# Side-chain requirements for a minibinder against a bAvd-like domain-containing protein

The target was a bAvd-like domain-containing protein. Its binding site lay across several helices, where nonpolar residues were interspersed with charged ones, notably lysines. All structures and outcomes described here were computed by a predictive model, not measured in an assay.

Target sequence: MLQKKAEIFLDRIYPLLRNFPQSEKFCLCQEIKQACYRVIRNTMMYSALKTDDRIHYLREVDADLKLLLIHFGMARNQKYITQKKAYELQEKISELGRICGGLIKAHYGKK

Starting binder sequence: MDKDTRELVAFMKRLFEILEIFFGEEDPEAAELADETAKFFKELQKVESSEEAMRKMQEFLEKFDADPNFFPILFSN

This is the structural model for those sequences.
């Protein structure tokens, strides 16, 4: 799966980044928070606009949901969250992905 | 409320439920705020008018962007 391949790639890169003098736990937490912020903001932008090109914001949401799946996998691999918590979060993010995909399909179906 | 607006309200509710789960282990204050926000969107699902639902979501966005306590709890300074 593309998500799983991305997780494996990032797991191989992430240890190299640990040689820098910054906390990886803090940095990953910030990336998760920022992705969630963008999902909120882009969803609200989509809801506020009436033009056809508003679909761009849902595409950004879709990308950030996939990034969150990767981030939660990384947090699990680094033991920042439990395997059970990571699975629960990833399942719920996948549900949002299906909703987002449905909204994208509905947008193109309404022409 | 039309179907697209209903889907967006449900999406926002579920996102804040996810944030509640994420914060609950490390930040109980952020988890409580996320839970309160999810409940706001849950009540918004009951609004009949799409225009009223959209207005309330816009009011939330203004509060979300303007409230300095909201940003530090959910997003780092």
């Amino acid at each position: 799966m593309l998500q799983k391949k991305a997780e494996i790639f990032l797991d191989r890169i992430y240890p190299l980044l640990r040689n820098f003098p910054q906390s990886e736990k803090f940095c990953l937490c910030q990336e998760i928070k920022q992705a969630c912020y963008r999902v909120i903001r882009n969803t609200m932008m989509y809801s506020a606009l009436k033009t056809d090109d508003r679909i761009h914001y849902l595409r950004e949401v879709d990308a950030d949901l996939k990034l969150l799946l990767i981030h939660f996998g990384m947090a699990r691999n680094q033991k920042y969250i439990t395997q059970k918590k990571a699975y629960e979060l990833q399942e719920k993010i996948s549900e949002l992905g299906r909703i987002c995909g449905g909204l994208i399909k509905a947008h193109y179906g309404k022409k | 409320m039309d179907k697209d607006t209903r889907e967006l309200v449900a999406f926002m509710k579920r996102l804040f439920e996810i944030l509640e789960i994420f914060f609950g282990e490390e930040d109980p204050e952020a988890a409580e705020l996320a839970d309160e926000t999810a409940k706001f969107f849950k009540e918004l699902q009951k609004v009949e008018s799409s225009e009223e639902a959209m207005r309330k979501m816009q009011e939330f966005l203004e509060k979300f962007d303007a409230d300095p306590n909201f940003f530090p709890i959910l997003f780092s300074n």

The 77-residue binder laid its first helix along the site, from target Leu103 and Lys110 at one end to Cys29 and Lys85 at the other. Its third and fourth helices covered an adjoining strip between target Lys33 and Ser47. Each round altered the working design, meaning the best variant up to that point, and was judged against it.

1. The edit Glu26Phe was examined in a binder loop, where the glutamate formed a salt bridge with target Lys25. Predicted binding was essentially unaffected, and the edit was not kept. The ring lay against target Lys25 and Ile81, while binder Ile21 lost its backbone hydrogen bond to target Lys85. The new packing may have roughly offset the lost polar interactions.

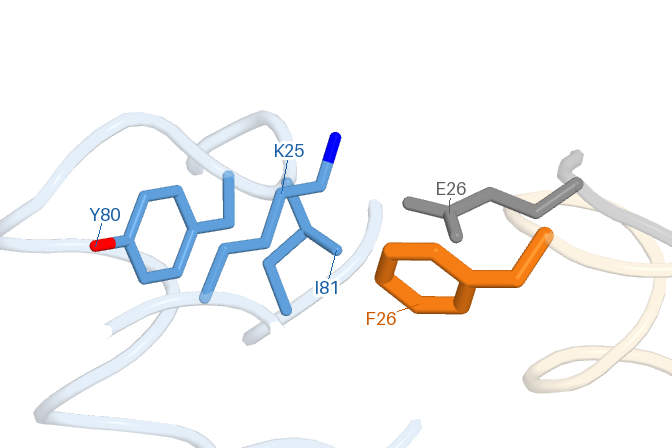
Glu26Phe near target Lys25, Tyr80 and Ile81, with the old side chain in gray, the new one in orange and target residues in blue. Throughout, dashed lines are the polar contacts of just the one model drawn; only those that persist from model to model count as bonds in the text.

2. Leu8Phe enlarged a first-helix residue that rested against target Tyr46, Ser47 and Leu103. For this binder, the edit was predicted to hinder binding, and leucine was retained. The variant could not be placed on the target with confidence, so crowding by the rigid ring remained only a possible explanation.

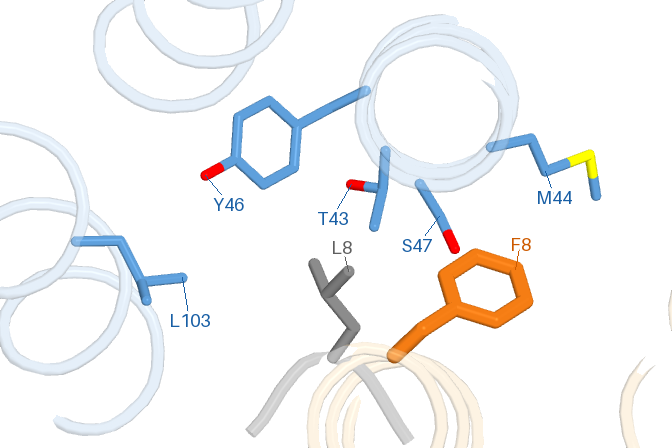
Leu8Phe with target Thr43, Met44, Tyr46, Ser47 and Leu103.

3. Phe22Glu replaced a first-helix residue that contacted target Cys29, Ile32, Phe72 and Leu89 and made a backbone hydrogen bond to Lys85. Judged against the working design, it conferred diminished predicted binding and was set aside. No reliable arrangement of the complex emerged, but a carboxylate would presumably be costly to bury among such nonpolar neighbors.

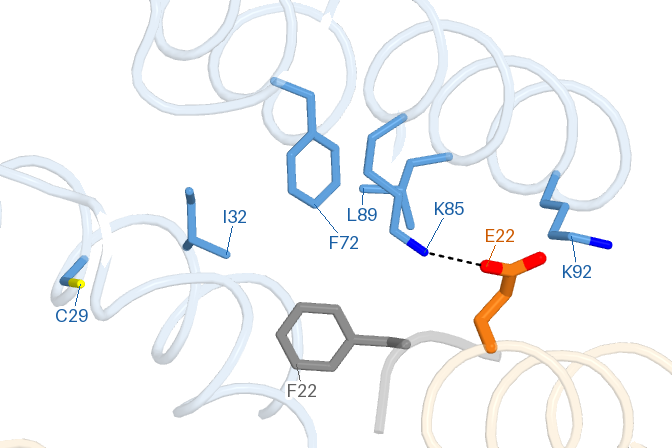
Phe22Glu with target Cys29, Ile32, Phe72, Lys85, Leu89 and Lys92.

4. Arg14Val shortened a side chain midway along the first helix that lay against target Leu96 and Ile99. Per the model, it greatly enhanced recognition of the target, and it entered the working design. Valine contacted target Lys92, Glu95 and Leu96. Binder Glu17 gained a salt bridge to target Lys92, and binder Ile18 reached target Phe72. Removing a long, positive side chain near that lysine plausibly relieved repulsion and freed the glutamate to pair with it.

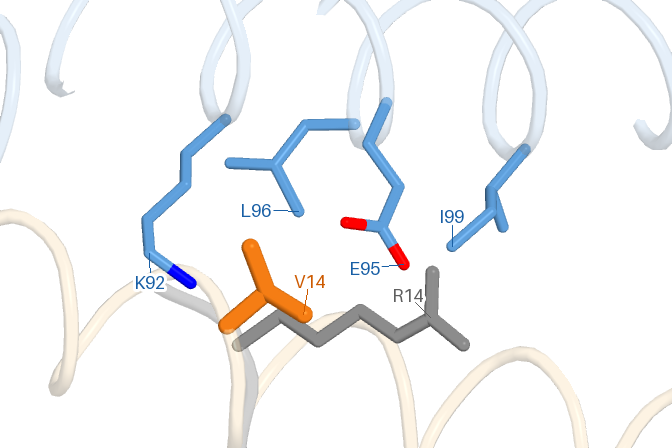
Arg14Val with target Lys92, Glu95, Leu96 and Ile99.

5. Phe16Thr was examined at a first-helix position whose ring met target Ile40. Computed binding was sharply diminished, so phenylalanine stayed. The modelled complex was too uncertain to interpret. A small, polar threonine may have left the isoleucine uncovered or weakened the binder's own helical structure.

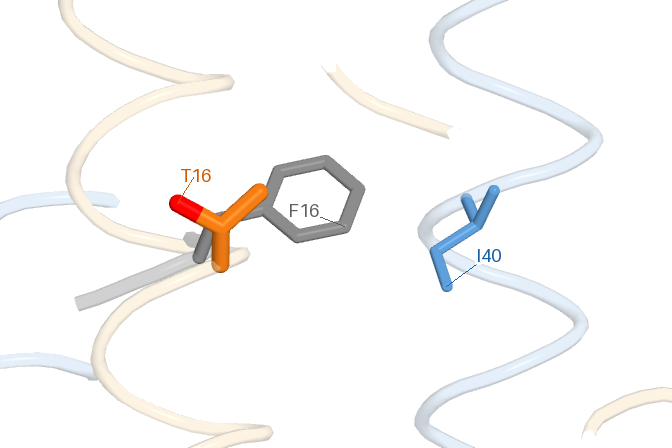
Phe16Thr beside target Ile40.

6. Phe22Arg put a positive charge in place of the ring, which now touched target Cys29, Ile32, Lys33 and Phe72. The edit was predicted to hinder binding severely and was discarded. Arginine found no consistent partner, the binder shifted, and its Leu8 parted from target Tyr46 and Ser47. Together with the glutamate result, this suggested that the patch accommodated charge of either sign poorly.

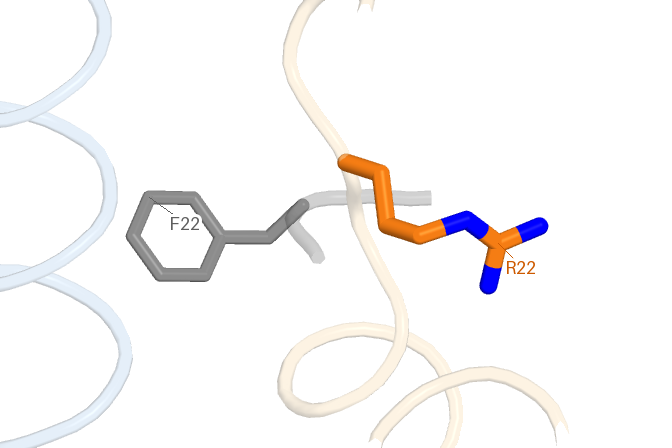
Phe22Arg, with the earlier binder superimposed on the new pose.

7. Ile21Gln altered a first-helix residue that sat among target Lys85, Glu88, Leu89 and Lys92, with a backbone hydrogen bond to Lys85. Relative to the working design, it conferred much weaker predicted binding and was not adopted. Glutamine kept only the Lys92 contact. Binder Glu25 gained a salt bridge to target Lys85, but this apparently could not replace the fit of a branched, nonpolar side chain.

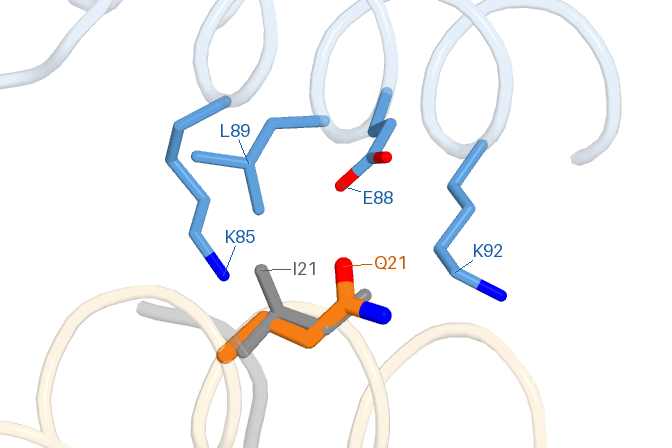
Ile21Gln with target Lys85, Glu88, Leu89 and Lys92.

8. Leu61Phe introduced a ring into the third helix, where leucine touched target Met44. According to the model, it enhanced recognition, and it was carried forward. Target Met44 now met binder Phe61 and Asp65 but no longer binder Met12 or Met57, and binder Leu8 lost target Ser47. Aromatic rings interact favorably with methionine sulfur, which may explain the net benefit.

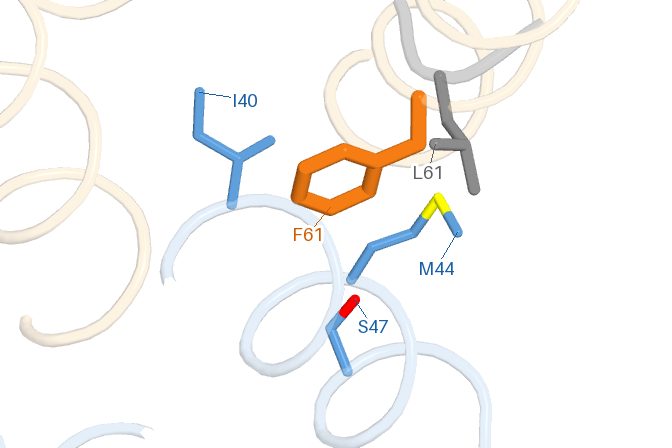
Leu61Phe with target Ile40, Met44 and Ser47.

9. Phe64Asp was examined further along the third helix, where the ring lay against target Tyr37 and Ile40. Modelled binding was diminished, and the edit was dropped. Aspartate made no lasting contact, the binder moved, and its Asp65 lost both a salt bridge to target Arg41 and contact with Met44. A short, charged side chain was probably ill suited to this hydrophobic surface.

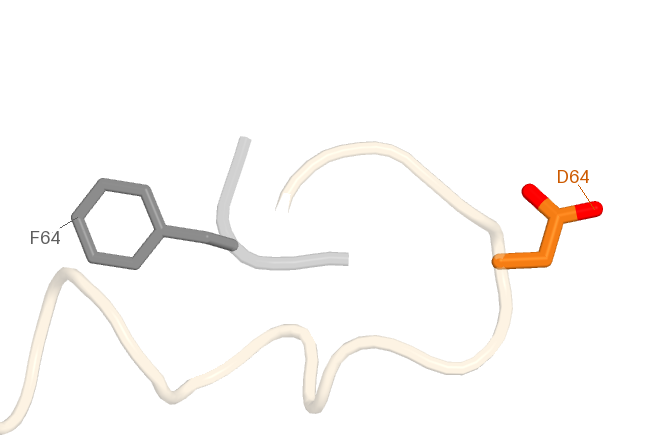
Phe64Asp, with the earlier binder overlaid on the new pose.

10. Ile18Ala and Phe64Met were made together. Binder Ile18, in the first helix, had contacted target Phe72, Lys92, Ile93 and Leu96, and binder Phe64 had covered target Tyr37 and Ile40. The pair was predicted to help binding, and both joined the working design. Alanine retained only target Lys92, and methionine merely grazed target Ile40 and Met44. However, binder Leu8, Phe22 and Phe71 gained target Ser47, Leu89 and Ile40, respectively. Reduced bulk may have let these residues settle closer, although neither edit could be credited alone.

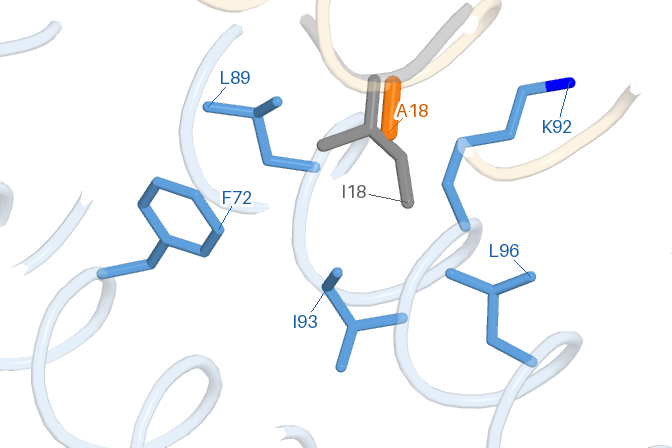
Ile18Ala with target Phe72, Leu89, Lys92, Ile93 and Leu96.

11. Leu15Phe and Phe71Leu changed a first-helix contact with target Val39, Ile40 and Leu96 and a fourth-helix contact with target Tyr37 and Ile40. Compared with the working design, they conferred no appreciable change in predicted binding and were not kept. Binder Phe15 added target Cys36, while binder Leu71 gave up target Ile40, which binder Met64 now engaged. A gain and a loss may have cancelled, or each edit may have mattered little.

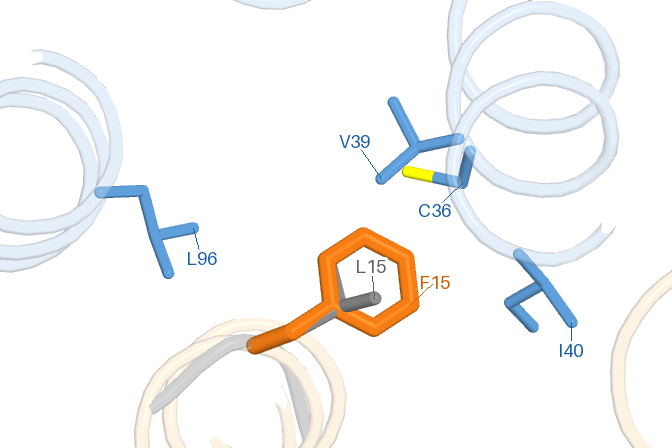
Leu15Phe with target Cys36, Val39, Ile40 and Leu96.

12. Phe61Leu restored the starting residue where the ring rested on target Met44. Per the model, it impaired recognition, so phenylalanine remained. Leucine still reached the methionine, but binder Phe71 lost target Ile40. The result agreed with round 8 and suggested that the ring both suited its partner and supported nearby packing.

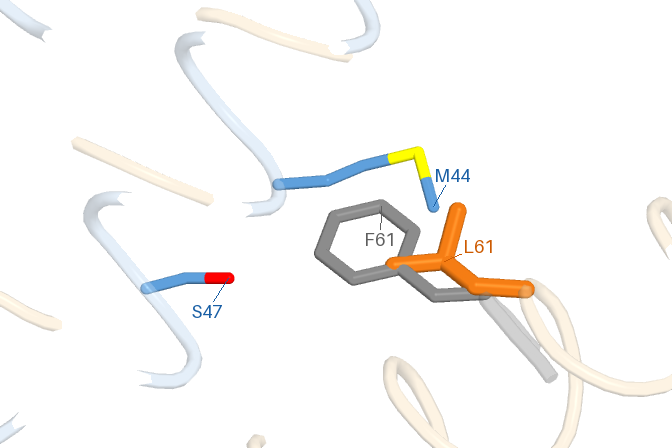
Phe61Leu beside target Met44 and Ser47.

13. Leu8Met and Ile21Trp were examined jointly. The leucine had touched target Ser47, and the isoleucine had met target Glu88, Leu89 and Lys92, with a backbone hydrogen bond to Lys85. Predicted binding fell steeply, and neither edit was retained. Methionine moved to target Tyr46, and tryptophan touched only target Lys85 and Leu89, without the hydrogen bond. Binder Met54 also lost target Ser47. The indole may have been too bulky, but its effect was not isolated.

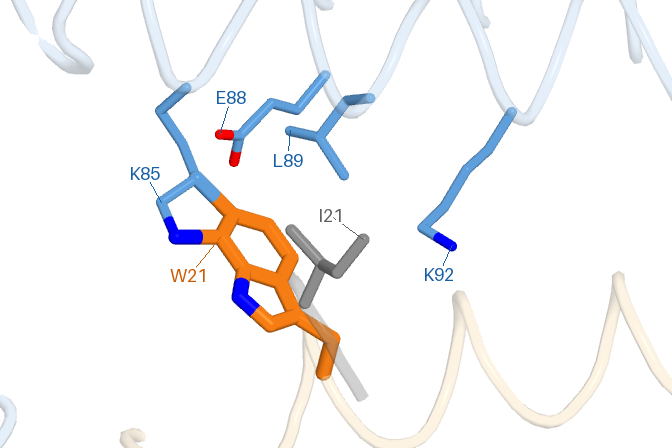
Ile21Trp with target Lys85, Glu88, Leu89 and Lys92.

14. Phe71Gln substituted a polar amide for the fourth-helix ring that spanned target Tyr37 and Ile40. In this binder, the edit hindered computed binding and was rejected. Glutamine only brushed Tyr37. Binder Ile21 and Gln58 picked up target Lys85 and Ala48, respectively, but these contacts seemingly did not make up for the lost hydrophobic cover.

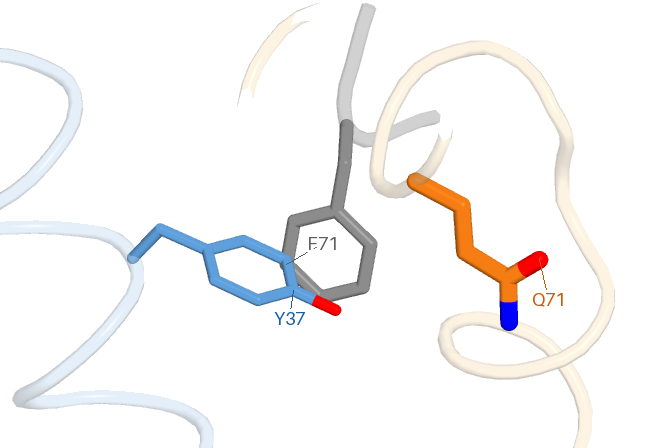
Phe71Gln near target Tyr37, with the earlier binder superimposed on the new pose.

15. Leu8Val was combined with Phe22Lys. The leucine had met target Ser47, while the ring had nestled among target Cys29, Ile32, Lys33, Phe72 and Leu89. Against the working design, the pair conferred weaker predicted binding and was set aside. Valine contacted target Tyr46, and the new lysine kept the backbone hydrogen bond to target Lys85 but packed only against Ile32. Binder Asp4 left target Leu103 for a hydrogen bond to Tyr46 and a salt bridge to Arg54. The loss was consistent with the other charged replacements of binder Phe22, though valine may have contributed.

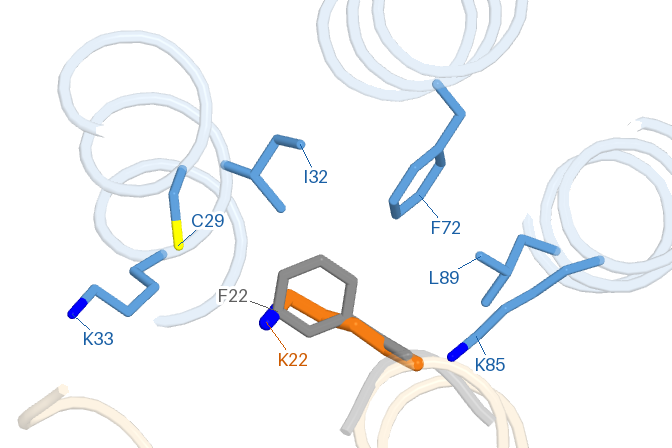
Phe22Lys with target Cys29, Ile32, Lys33, Phe72, Lys85 and Leu89.

16. Asp4Phe and Met12Tyr placed rings at first-helix positions that touched target Leu103 and Thr43, respectively. The model indicated impaired recognition, and both were dropped. Phenylalanine met target Tyr46, Ser47 and Leu103, and tyrosine added a hydrogen bond to target Thr43. Despite further gains elsewhere, binder Glu7, Leu8 and Leu15 lost target Leu103, Ser47 and Val39, respectively. One or both rings may have displaced the helix from a better fit.

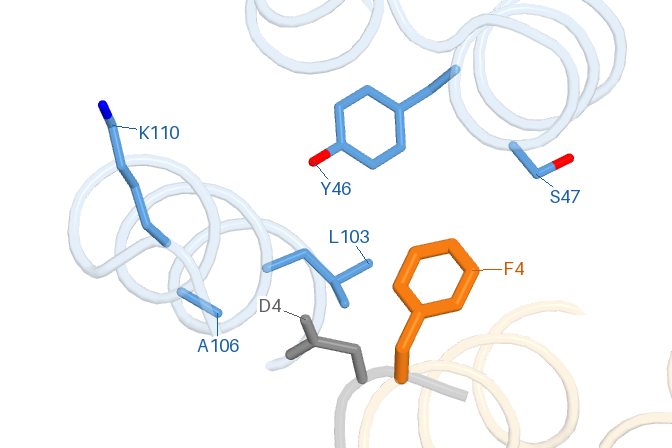
Asp4Phe with target Tyr46, Ser47, Leu103, Ala106 and Lys110.

17. Ala10Val was examined at a first-helix position that scarcely reached target Ile99. Expected binding was about the same, and alanine stayed. Valine made fuller contact with Ile99, and binder Ile21 gained packing against target Lys85. The added surface was perhaps too peripheral to matter.

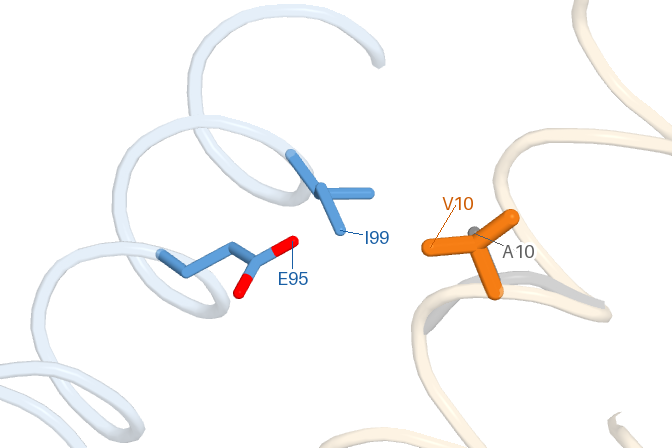
Ala10Val beside target Glu95 and Ile99.

18. Phe11Tyr added a hydroxyl to a first-helix ring enclosed by target Val39, Thr43, Val61, Leu65, Leu96 and Ile99. It was predicted to hinder binding and was not adopted. Tyrosine kept these neighbors except Leu65 and gained no hydrogen bond to the target. Burying an unpaired polar group in this largely hydrophobic pocket was the likely cost.

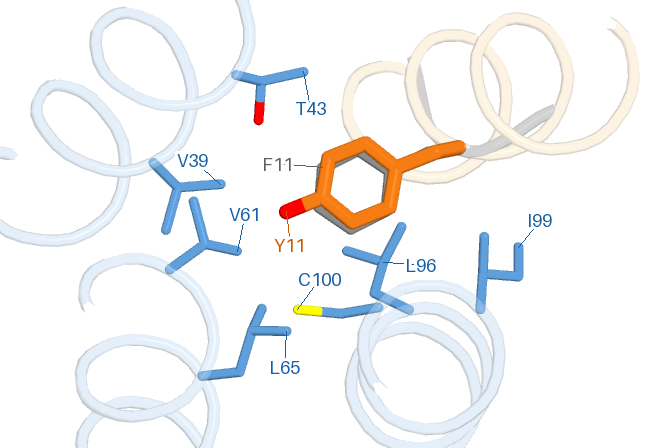
Phe11Tyr with target Val39, Thr43, Val61, Leu65, Leu96, Ile99 and Cys100.

19. Ser76Glu changed a loop residue near the binder's C-terminus that lightly touched target Lys33. Judged against the working design, it conferred essentially no change in predicted binding and was not kept. Glutamate formed no persistent contact, and binder Phe22 lost target Leu89. The position was probably too exposed or mobile to sustain a salt bridge with the lysine.

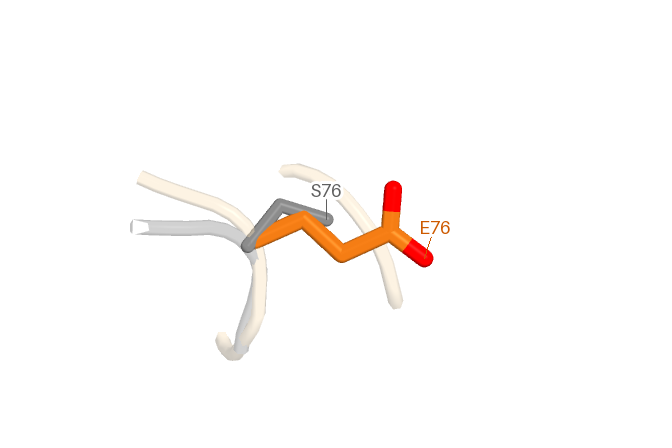
Close-up of Ser76Glu in the binder.

The best design overall carried Arg14Val, Ile18Ala, Leu61Phe and Phe64Met. Its predicted binding was far better than that of the starting design, and its interface was modelled with confidence.

Final binder sequence: MDKDTRELVAFMKVLFEALEIFFGEEDPEAAELADETAKFFKELQKVESSEEAMRKMQEFFEKMDADPNFFPILFSN

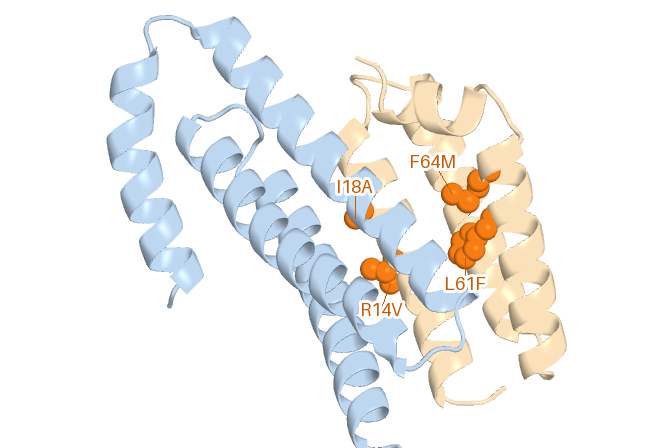
The whole final complex, with the target in pale blue, the binder in pale orange and the side chains that differ from the start as orange spheres.

Taken together, the predictions favored a closely fitted hydrophobic face on the binder's first helix. That face relied on Phe11 in the pocket around target Val39, Leu65 and Leu96, on Phe16 against target Ile40, on a branched, nonpolar Ile21 beside target Leu89, and on Phe22 against target Ile32 and Phe72. Leucine was preferred to phenylalanine at binder position 8. At position 14, compact valine was strongly preferred to arginine and was accompanied by a salt bridge from binder Glu17 to target Lys92.

On the binder's third and fourth helices, the predictions favored aromatic rings, with Phe61 on target Met44 and Phe71 across target Tyr37 and Ile40. The smaller nonpolar binder residues Ala18 and Met64 were supported only as a pair. The features to avoid were charge at binder position 22, aspartate at 64, polar replacements at 11, 16, 21 and 71, and, on the evidence of paired edits only, large rings at 4, 12 or 21. Extra packing at positions 10 and 26 and added charge at 76 brought no predicted advantage.